A phenylalanine is the most distinctive residue of this site, a surface of helices and short loops on an HNH domain-containing protein from Lactobacillus. Around it lie a few greasy residues and a larger number of polar amides, with two lysines toward the edges. The binder is a nanobody. All structures and binding outcomes described here are computed estimates, and none has been tested by experiment.

Target sequence: MTDDKNFYSHGEWTRVKNGRINYDKKTCQVCGRKYKETNKFNVDHIIMRKLLQEDQWYDKTNLWTLCTCCNGIKQSLEHIFNDNQLQTITKSQWIKLIRNNKNYCKAKCQH

Starting nanobody sequence: QVQLQESGGGLVQPGGSLRLSCAASGLTSSIYMVSWYRQAPGKERELVATTFSFDDITQYADSVKGRFTISRDNAKNTVSLQMNSLKPEDTAVYYCNLIAFGRSGARSYWGQGTQVTVSS

A model of the two together, with the target as the first chain:
């Protein structure tokens, strides 16, 4: 592998992602929805990857499984906070932030 | 329209205290996060203290822990920063920042800043 993005997308991350989805029992950690299909989920970095050193990218305490809807809401909210604020937001605070902004994906998350 | 106004800055001797306030107008309820930042001349703006509305959890920069306290006055819809045991290194313009809910989702608001000078 000559590029970290290629390595990340083809091997080690795919294994980590699939393992995390199974560890979370194919359940969105914000809204609690379950899906059989793994493509209904993303494995998200609680503190986003660009703010981390490479040795932190696979830290299980910073990973969680989100459905596509909740993941999209988190990504939108990450644009509002600056990097210093993003490093302070905990998993429990993200749950509350995402739930309070369900209007972006409310119909999909609650169907 | 939301406007933020900081107050309480000034000149103080080392070891002294100041209390900064941030008053929001045009804002109702639904503040998610309140932060205080400071910027010294020639330096980048740095986070000093932050609190989340949902869980009372507060975080402070290491340089101010034990000396500064962020608090809210729900009756007056204001946020304060109590600064004790002030040092010359605390000299900066202090800014309050609010992340609050709007019609189009969460929004970030900044005040214009208040000067704090710690000098003999």
């Amino acid at each position: 592998m000559t590029d970290d993005k290629n390595f990340y997308s083809h091997g080690e991350w795919t294994r980590v992602k699939n393992g995390r989805i199974n560890y979370d029992k194919k359940t969105c950690q914000v809204c609690g929805r379950k899906y059989k299909e793994t493509n209904k989920f993303n494995v998200d970095h609680i503190i986003m990857r660009k703010l981390l050193q490479e040795d932190q990218w696979y830290d299980k305490t910073n990973l969680w499984t989100l459905c596509t809807c909740c993941n999209g809401i988190k990504q939108s909210l990450e644009h509002i906070f600056n990097d210093n604020q993003l490093q302070t937001i905990t998993k429990s605070q993200w749950i509350k932030l995402i739930r309070n902004n369900k209007n972006y994906c409310k119909a999909k998350c609650q169907h | 329209q939301v406007q933020l106004q900081e107050s309480g800055g000034g000149l103080v001797q080392p070891g002294g205290s100041l209390r900064l306030s941030c008053a929001a107008s045009g804002l109702t309820s639904s503040i998610y996060m309140v932060s205080w930042y400071r910027q010294a001349p020639g330096k980048e703006r740095e986070l000093v203290a932050t609190t989340f509305s949902f869980d009372d959890i507060t975080q402070y920069a290491d340089s101010v822990k034990g000396r500064f306290t962020i608090s809210r006055d729900n009756a007056k819809n204001t946020v304060s920063l109590q600064m004790n045991s002030l040092k010359p290194e605390d000299t900066a313009v202090y800014y309050c920042n609010l992340i609050a809910f709007g019609r189009s989702g969460a929004r970030s608001y900044w005040g214009q800043g208040t000067q704090v000078t710690v000098s003999s």

Residues are numbered sequentially along each chain, not by an antibody scheme. The phenylalanine is the target's F81. In the starting model, the binder's M33 (CDR1) and I99 (CDR3) pack against it. Next to it, the target's Q85 shares hydrogen bonds with the binder's S35 and N97. Further along, binder residues F52 and F54 (CDR2) cover the target's I89, Q93, K96, L97 and N100, while D55 hydrogen-bonds to Q93 and Q59 to the backbone of T88. Each candidate below is compared with the best design so far, called the reference.

### Candidate 1: A106G

A106 sits late in the binder's CDR3 and only grazes the target's L77, I80 and N101. The swap to glycine removes its small side chain. If A106G is engineered into this binder, the target is predicted to find it a tighter partner, and the swap joins the reference. In the new model G106 grazes I80 alone, but its neighbors do more: binder F101 now packs on L77 and I80, and I99 reaches Q85. Y32 gives up N100. Glycine is smaller and more flexible, which may let the loop seat its larger side chains better.

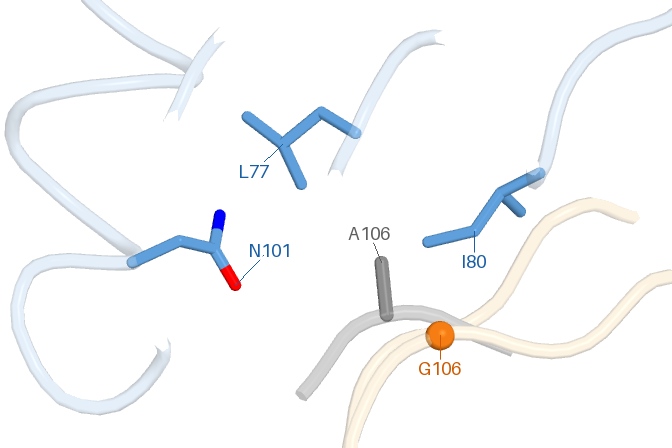
A106G in close-up, with the old side chain in gray, the new one in orange and the target's L77, I80 and N101 in blue. Each close-up shows one of several predicted models, with close polar atoms joined by dashes; a bond that most other predictions lack is treated as absent in the text.

### Candidate 2: F52V+I99S

Two greasy binder residues change together. F52 (CDR2) packs on the target's Q93 and L97, and I99 (CDR3) on I80, F81 and Q85. The F52V+I99S variant is predicted to show far weaker binding than the running best, so the reference stands. The model does not settle on a trustworthy arrangement, leaving no new contacts to interpret. Both swaps shrink a hydrophobic side chain, and serine is also polar, so lost greasy contact is a plausible cause. The pair cannot be separated.

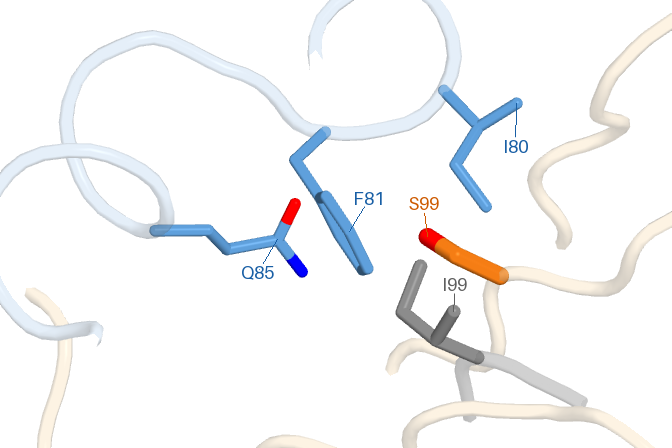
Close-up of I99S, with the target's I80, F81 and Q85.

### Candidate 3: G105E

G105, in CDR3, makes a hydrogen bond from its backbone to the target's Y104. Glutamate brings a long, negatively charged side chain. For G105E and binding to the target, the predicted direction is downward, and the reference is unchanged. E105 merely brushes Y104, and the backbone hydrogen bond is gone. That loss may explain the poorer prediction.

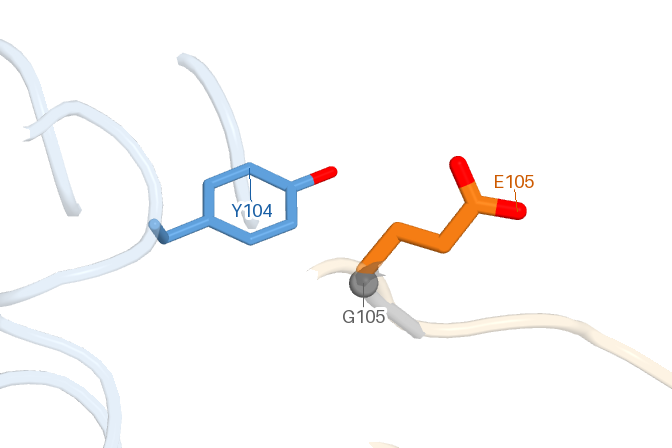
Close-up of G105E, with the target's Y104.

### Candidate 4: F54I+D55Y

These neighbors sit side by side in CDR2. F54 packs on the target's K96, L97 and N100; D55 packs on Q93 and hydrogen-bonds to it. If F54I+D55Y is engineered into this binder, the target is predicted to find it a much looser partner, and the reference stays as it was. No reliable pose emerges. Isoleucine is greasy but lacks an aromatic ring, and tyrosine lacks aspartate's charge, so either loss could matter. The model cannot apportion the damage.

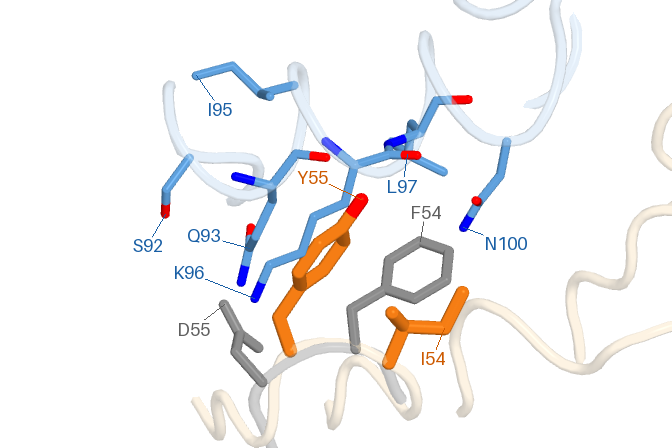
F54I and D55Y laid onto the earlier design's pose, with the target's S92, Q93, I95, K96, L97 and N100.

### Candidate 5: M33K+I99V

M33 (CDR1) packs on the target's F81 and Q85, and I99 (CDR3) on I80, F81 and Q85. Here one becomes a charged lysine and the other a slightly smaller valine. The M33K+I99V variant is predicted to show far weaker binding than the running best, and it is not carried forward. Its interface cannot be modeled with confidence. A positive charge is a poor match for a greasy neighbor such as F81, which may count against M33K, though I99V could contribute too.

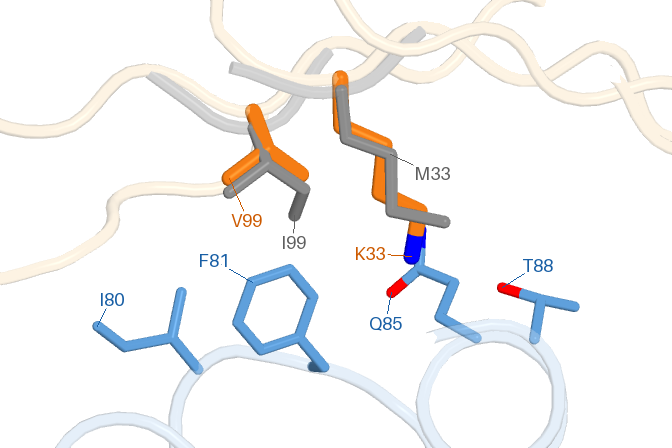
M33K and I99V laid onto the earlier design's pose, with the target's I80, F81, Q85 and T88.

### Candidate 6: F101Y

F101, in CDR3, packs on the target's L77, I80, F81 and N101. Tyrosine keeps the ring and adds a hydroxyl. For F101Y and binding to the target, the predicted direction is downward, so F101 remains in the reference. Y101 now packs on the target's N101 and Y104, away from the greasy trio. Elsewhere, binder Y32 gains hydrogen bonds to N100 and N101 and M33 reaches I89, while G105 loses its backbone bond to Y104. The added polarity probably suits the hydrophobic patch less well than phenylalanine does.

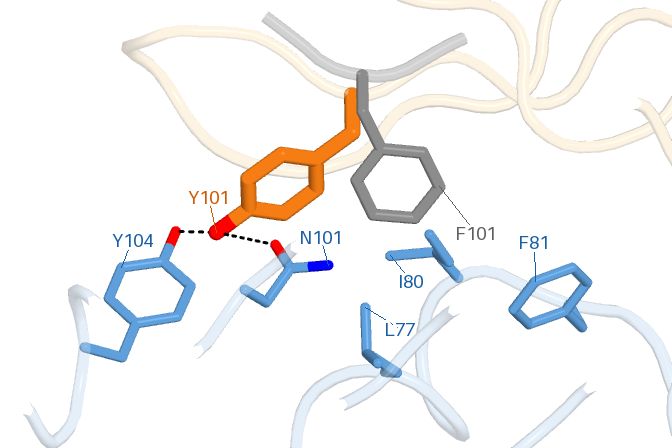
Close-up of F101Y, with the target's L77, I80, F81, N101 and Y104.

### Candidate 7: Y32V+Q59H

Y32 (CDR1) packs on the target's L97. Q59, at the end of CDR2, packs on T88 and hydrogen-bonds to its backbone. If Y32V+Q59H is engineered into this binder, the target is predicted to find it a tighter partner, and both swaps enter the reference. V32 only skims L97, while H59 still packs on T88 but without the hydrogen bond. M33 gains I89, and G105 loses its backbone bond to Y104. The listed contacts do not explain the improvement, since more are lost than gained, and neither swap can claim it alone.

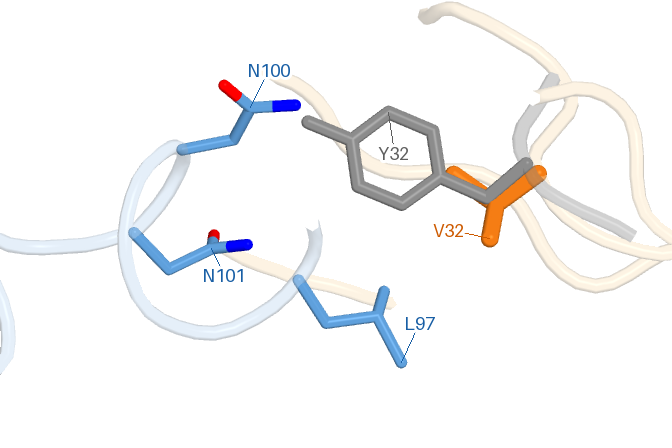
Close-up of Y32V, with the target's L97, N100 and N101.

### Candidate 8: M33S+S108F

M33 now packs on the target's F81, Q85 and I89. S108, at the far end of CDR3, just grazes I80. One swap removes a greasy side chain and the other adds a large one. The M33S+S108F variant is predicted to show far weaker binding than the running best, and the reference holds. No dependable pose is found. Serine is too short and polar to replace methionine's hydrophobic contact, which may be part of the trouble, but the bulk of F108 could also contribute.

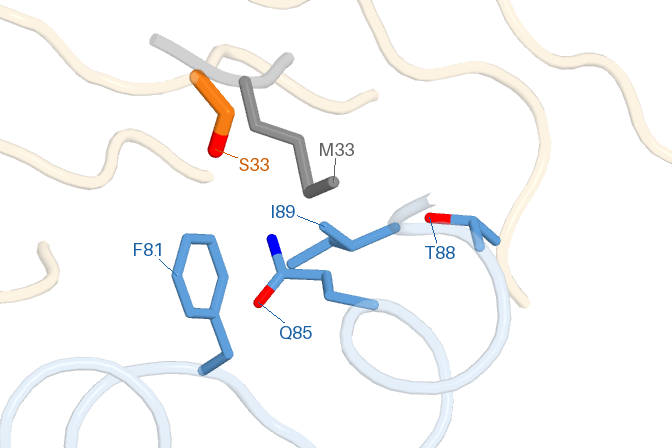
Close-up of M33S, with the target's F81, Q85, T88 and I89.

### Candidate 9: G105E

This swap returns in a changed setting: the reference now has V32 and H59, and G105 only brushes the target's Y104. For G105E and binding to the target, the predicted direction is upward, and E105 is carried forward. The backbone at 105 now hydrogen-bonds to Y104. Binder Y37 also packs on N84, F52 on F81 and F54 on Q93, while M33 loses I89 and D55 no longer packs on Q93. The regained backbone bond may help. The same swap was predicted to harm the earlier design, so its value appears to depend on its surroundings.

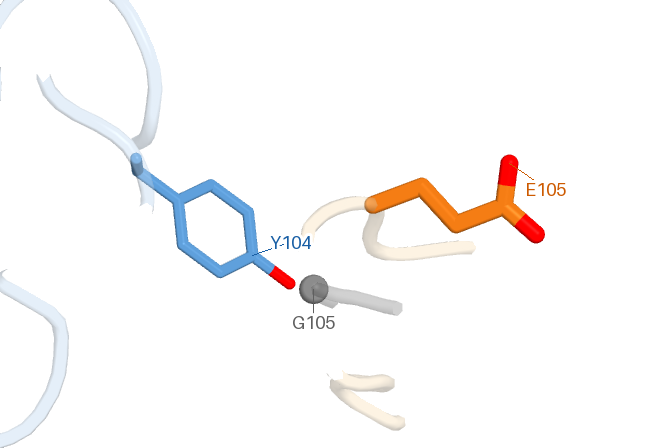
Close-up of G105E in the later design, with the target's Y104.

### Candidate 10: V32Y

V32, in CDR1, barely meets the target's L97. This swap restores the starting tyrosine. If V32Y is engineered into this binder, the target is predicted to find it an essentially unchanged partner, so V32 stays in the reference. Y32 makes no lasting contact with the target. Binder I31 gains N100, Y37 gains Q85 and E105 packs on Y104, but T50 loses T88, I99 loses Q85 and G102 loses a backbone bond to Y104. These shifts seem to cancel out, as might be expected at a position with so little contact of its own.

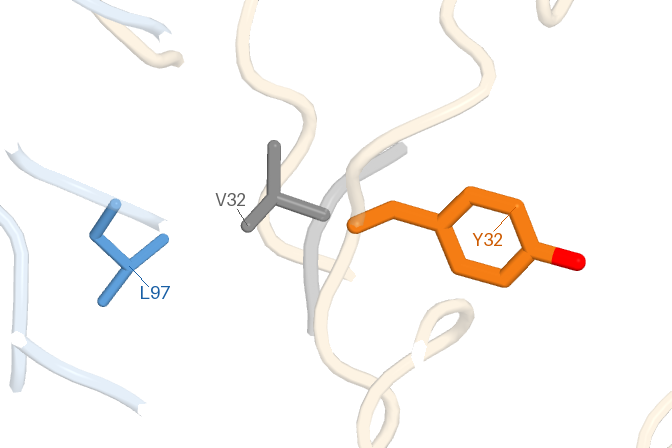
Close-up of V32Y, with the target's L97.

### Candidate 11: V32Y+S35T

The same tyrosine is now joined by a swap at S35, a CDR1 residue that hydrogen-bonds to the target's Q85. Threonine keeps the hydroxyl and adds a methyl group. The V32Y+S35T variant is predicted to show stronger binding than the running best, and it becomes the new reference. T35 keeps its bond to Q85. I31 packs on N100, and Y37 packs on Q85 and hydrogen-bonds to N84, while T50 loses T88, F52 loses F81 and F54 loses L97. Because V32Y alone is predicted to be neutral, S35T probably supplies the gain, perhaps through its slightly larger, greasier side chain.

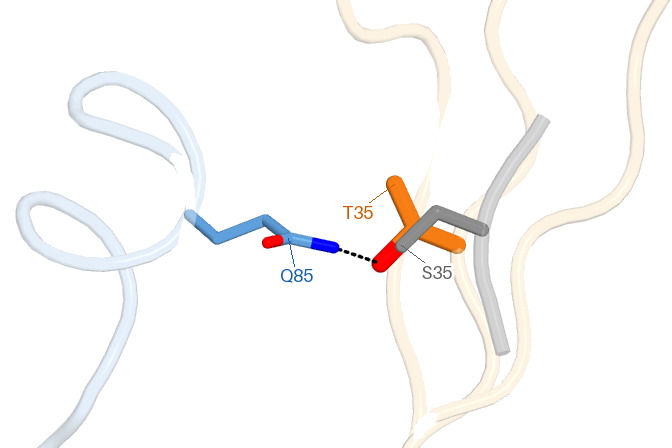
Close-up of S35T, with the target's Q85.

### Candidate 12: F54Y

F54 now packs on the target's Q93 and K96. Tyrosine preserves the ring and adds a hydroxyl. For F54Y and binding to the target, the predicted direction is flat, and F54 is retained. Y54 keeps both contacts and hydrogen-bonds to the backbone of Q93, while binder L47 and T50 pack on T88. The aromatic ring may be what counts here, with the extra hydrogen bond bringing no visible benefit.

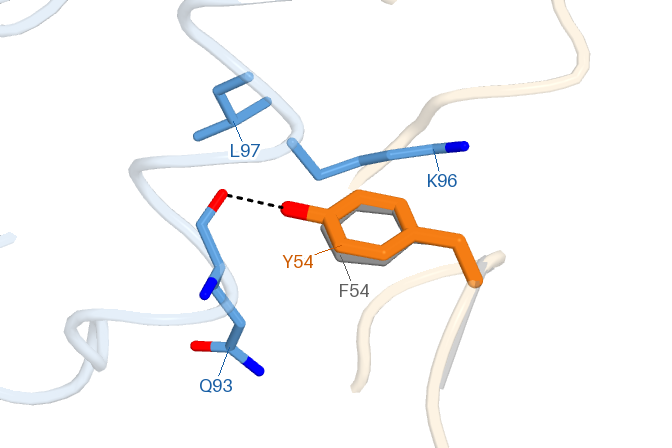
Close-up of F54Y, with the target's Q93, K96 and L97.

### Candidate 13: G102I

G102, in CDR3, skims the target's N100. Isoleucine adds a sizeable greasy side chain. If G102I is engineered into this binder, the target is predicted to find it much the same partner, and the reference does not change. I102 holds no steady contact, and binder I57 loses T90. The new side chain probably has little effect because it meets nothing on the target.

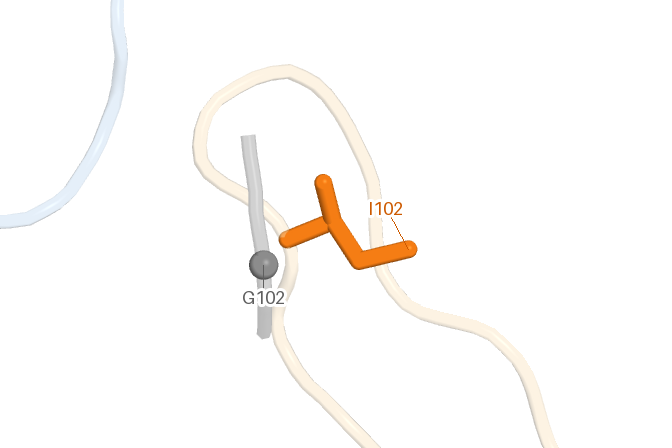
Close-up of G102I, where no target residue is close enough to be drawn.

### Candidate 14: T50F+F54L

T50 (CDR2) lightly touches the target's T88, and F54 packs on Q93 and K96. One swap adds a ring and the other removes one. The T50F+F54L variant is predicted to show far weaker binding than the running best, so it is set aside. The model gives no arrangement worth trusting. Phenylalanine may be too bulky at 50, and leucine lacks the ring at 54; the two effects remain entangled.

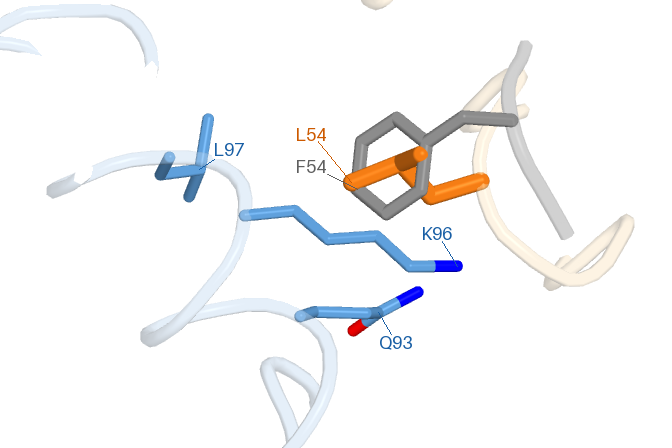
Close-up of F54L, with the target's Q93, K96 and L97.

### Candidate 15: F52W

F52 packs on the target's I89, Q93 and L97. Tryptophan is a larger aromatic that can also hydrogen-bond. For F52W and binding to the target, the predicted direction is flat, and F52 stays. W52 keeps all three contacts, adds F81 and hydrogen-bonds to Q93. Why these additions bring no predicted gain is not clear from the contacts.

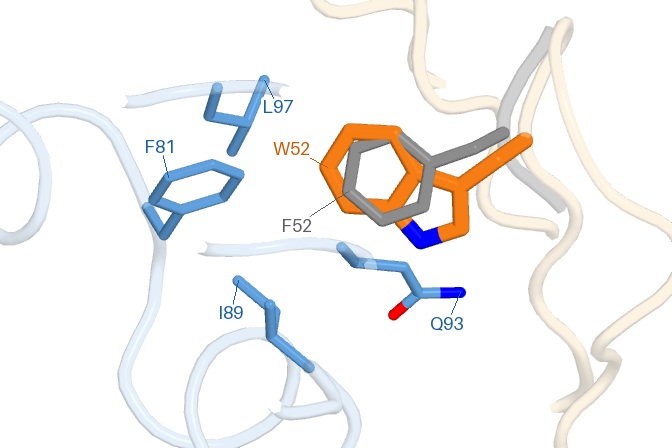
Close-up of F52W, with the target's F81, I89, Q93 and L97.

### Candidate 16: F54M+D55E

F54 packs on the target's Q93 and K96, and D55 hydrogen-bonds to Q93. Methionine is greasy but not aromatic; glutamate keeps the charge on a longer side chain. If F54M+D55E is engineered into this binder, the target is predicted to find it a much looser partner, and the reference is kept. No credible pose results. The missing ring or the altered reach of the acid could be responsible, and the pair does not show which.

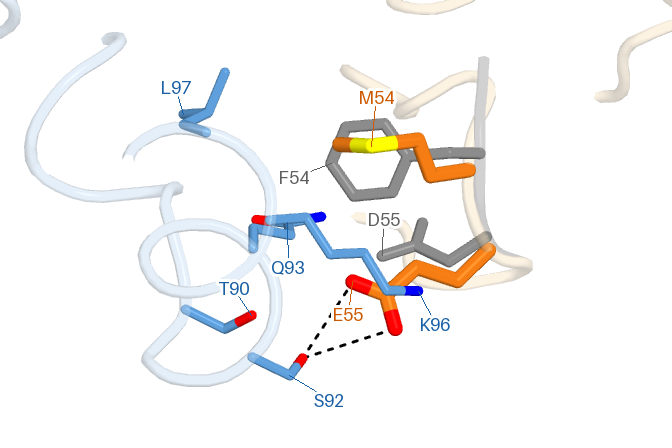
F54M and D55E laid onto the earlier design's pose, with the target's T90, S92, Q93, K96 and L97.

### What this target wants

The overall best is candidate 11, which differs from the starting nanobody by S35T, Q59H, G105E and A106G. It is predicted to bind far better than the start.

Final nanobody sequence: QVQLQESGGGLVQPGGSLRLSCAASGLTSSIYMVTWYRQAPGKERELVATTFSFDDITHYADSVKGRFTISRDNAKNTVSLQMNSLKPEDTAVYYCNLIAFGRSEGRSYWGQGTQVTVSS

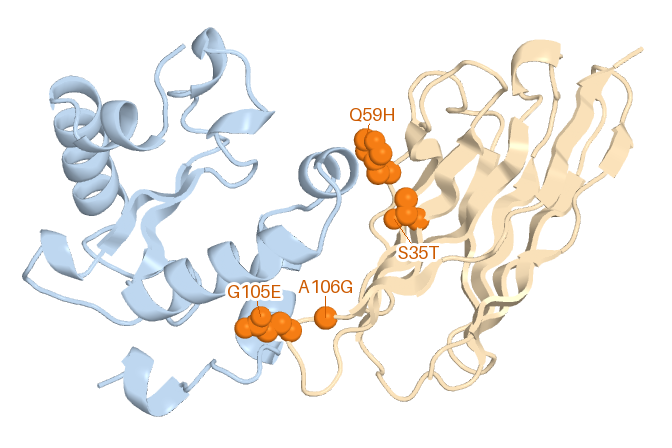
The whole final complex, with the target in pale blue, the binder in pale orange and the side chains that differ from the start as orange spheres.

The predictions favor a greasy core around the target's F81, built from binder residues M33, I99 and F101. At 101, phenylalanine is preferred to tyrosine. Polar or charged replacements at 33, and smaller ones at 99, appear only in pairs predicted to fare far worse, so avoiding them is sensible but not proven.

In CDR2, the predictions favor aromatic side chains at 52 and 54: tryptophan is tolerated at 52 and tyrosine at 54, while every non-aromatic alternative tried belongs to a pair with a far worse prediction. D55, bonded to Q93, is best left alone, with the same caution.

Beside this core, the target's amides want polar partners: T35 and N97 for Q85, and Y37 for N82, N84 and Q85. At the CDR3 end, glycine is favored at 106, and glutamate at 105 only in the later background, where it hydrogen-bonds to S76 in the final model. Positions 32 and 102 look permissive and offer little to gain.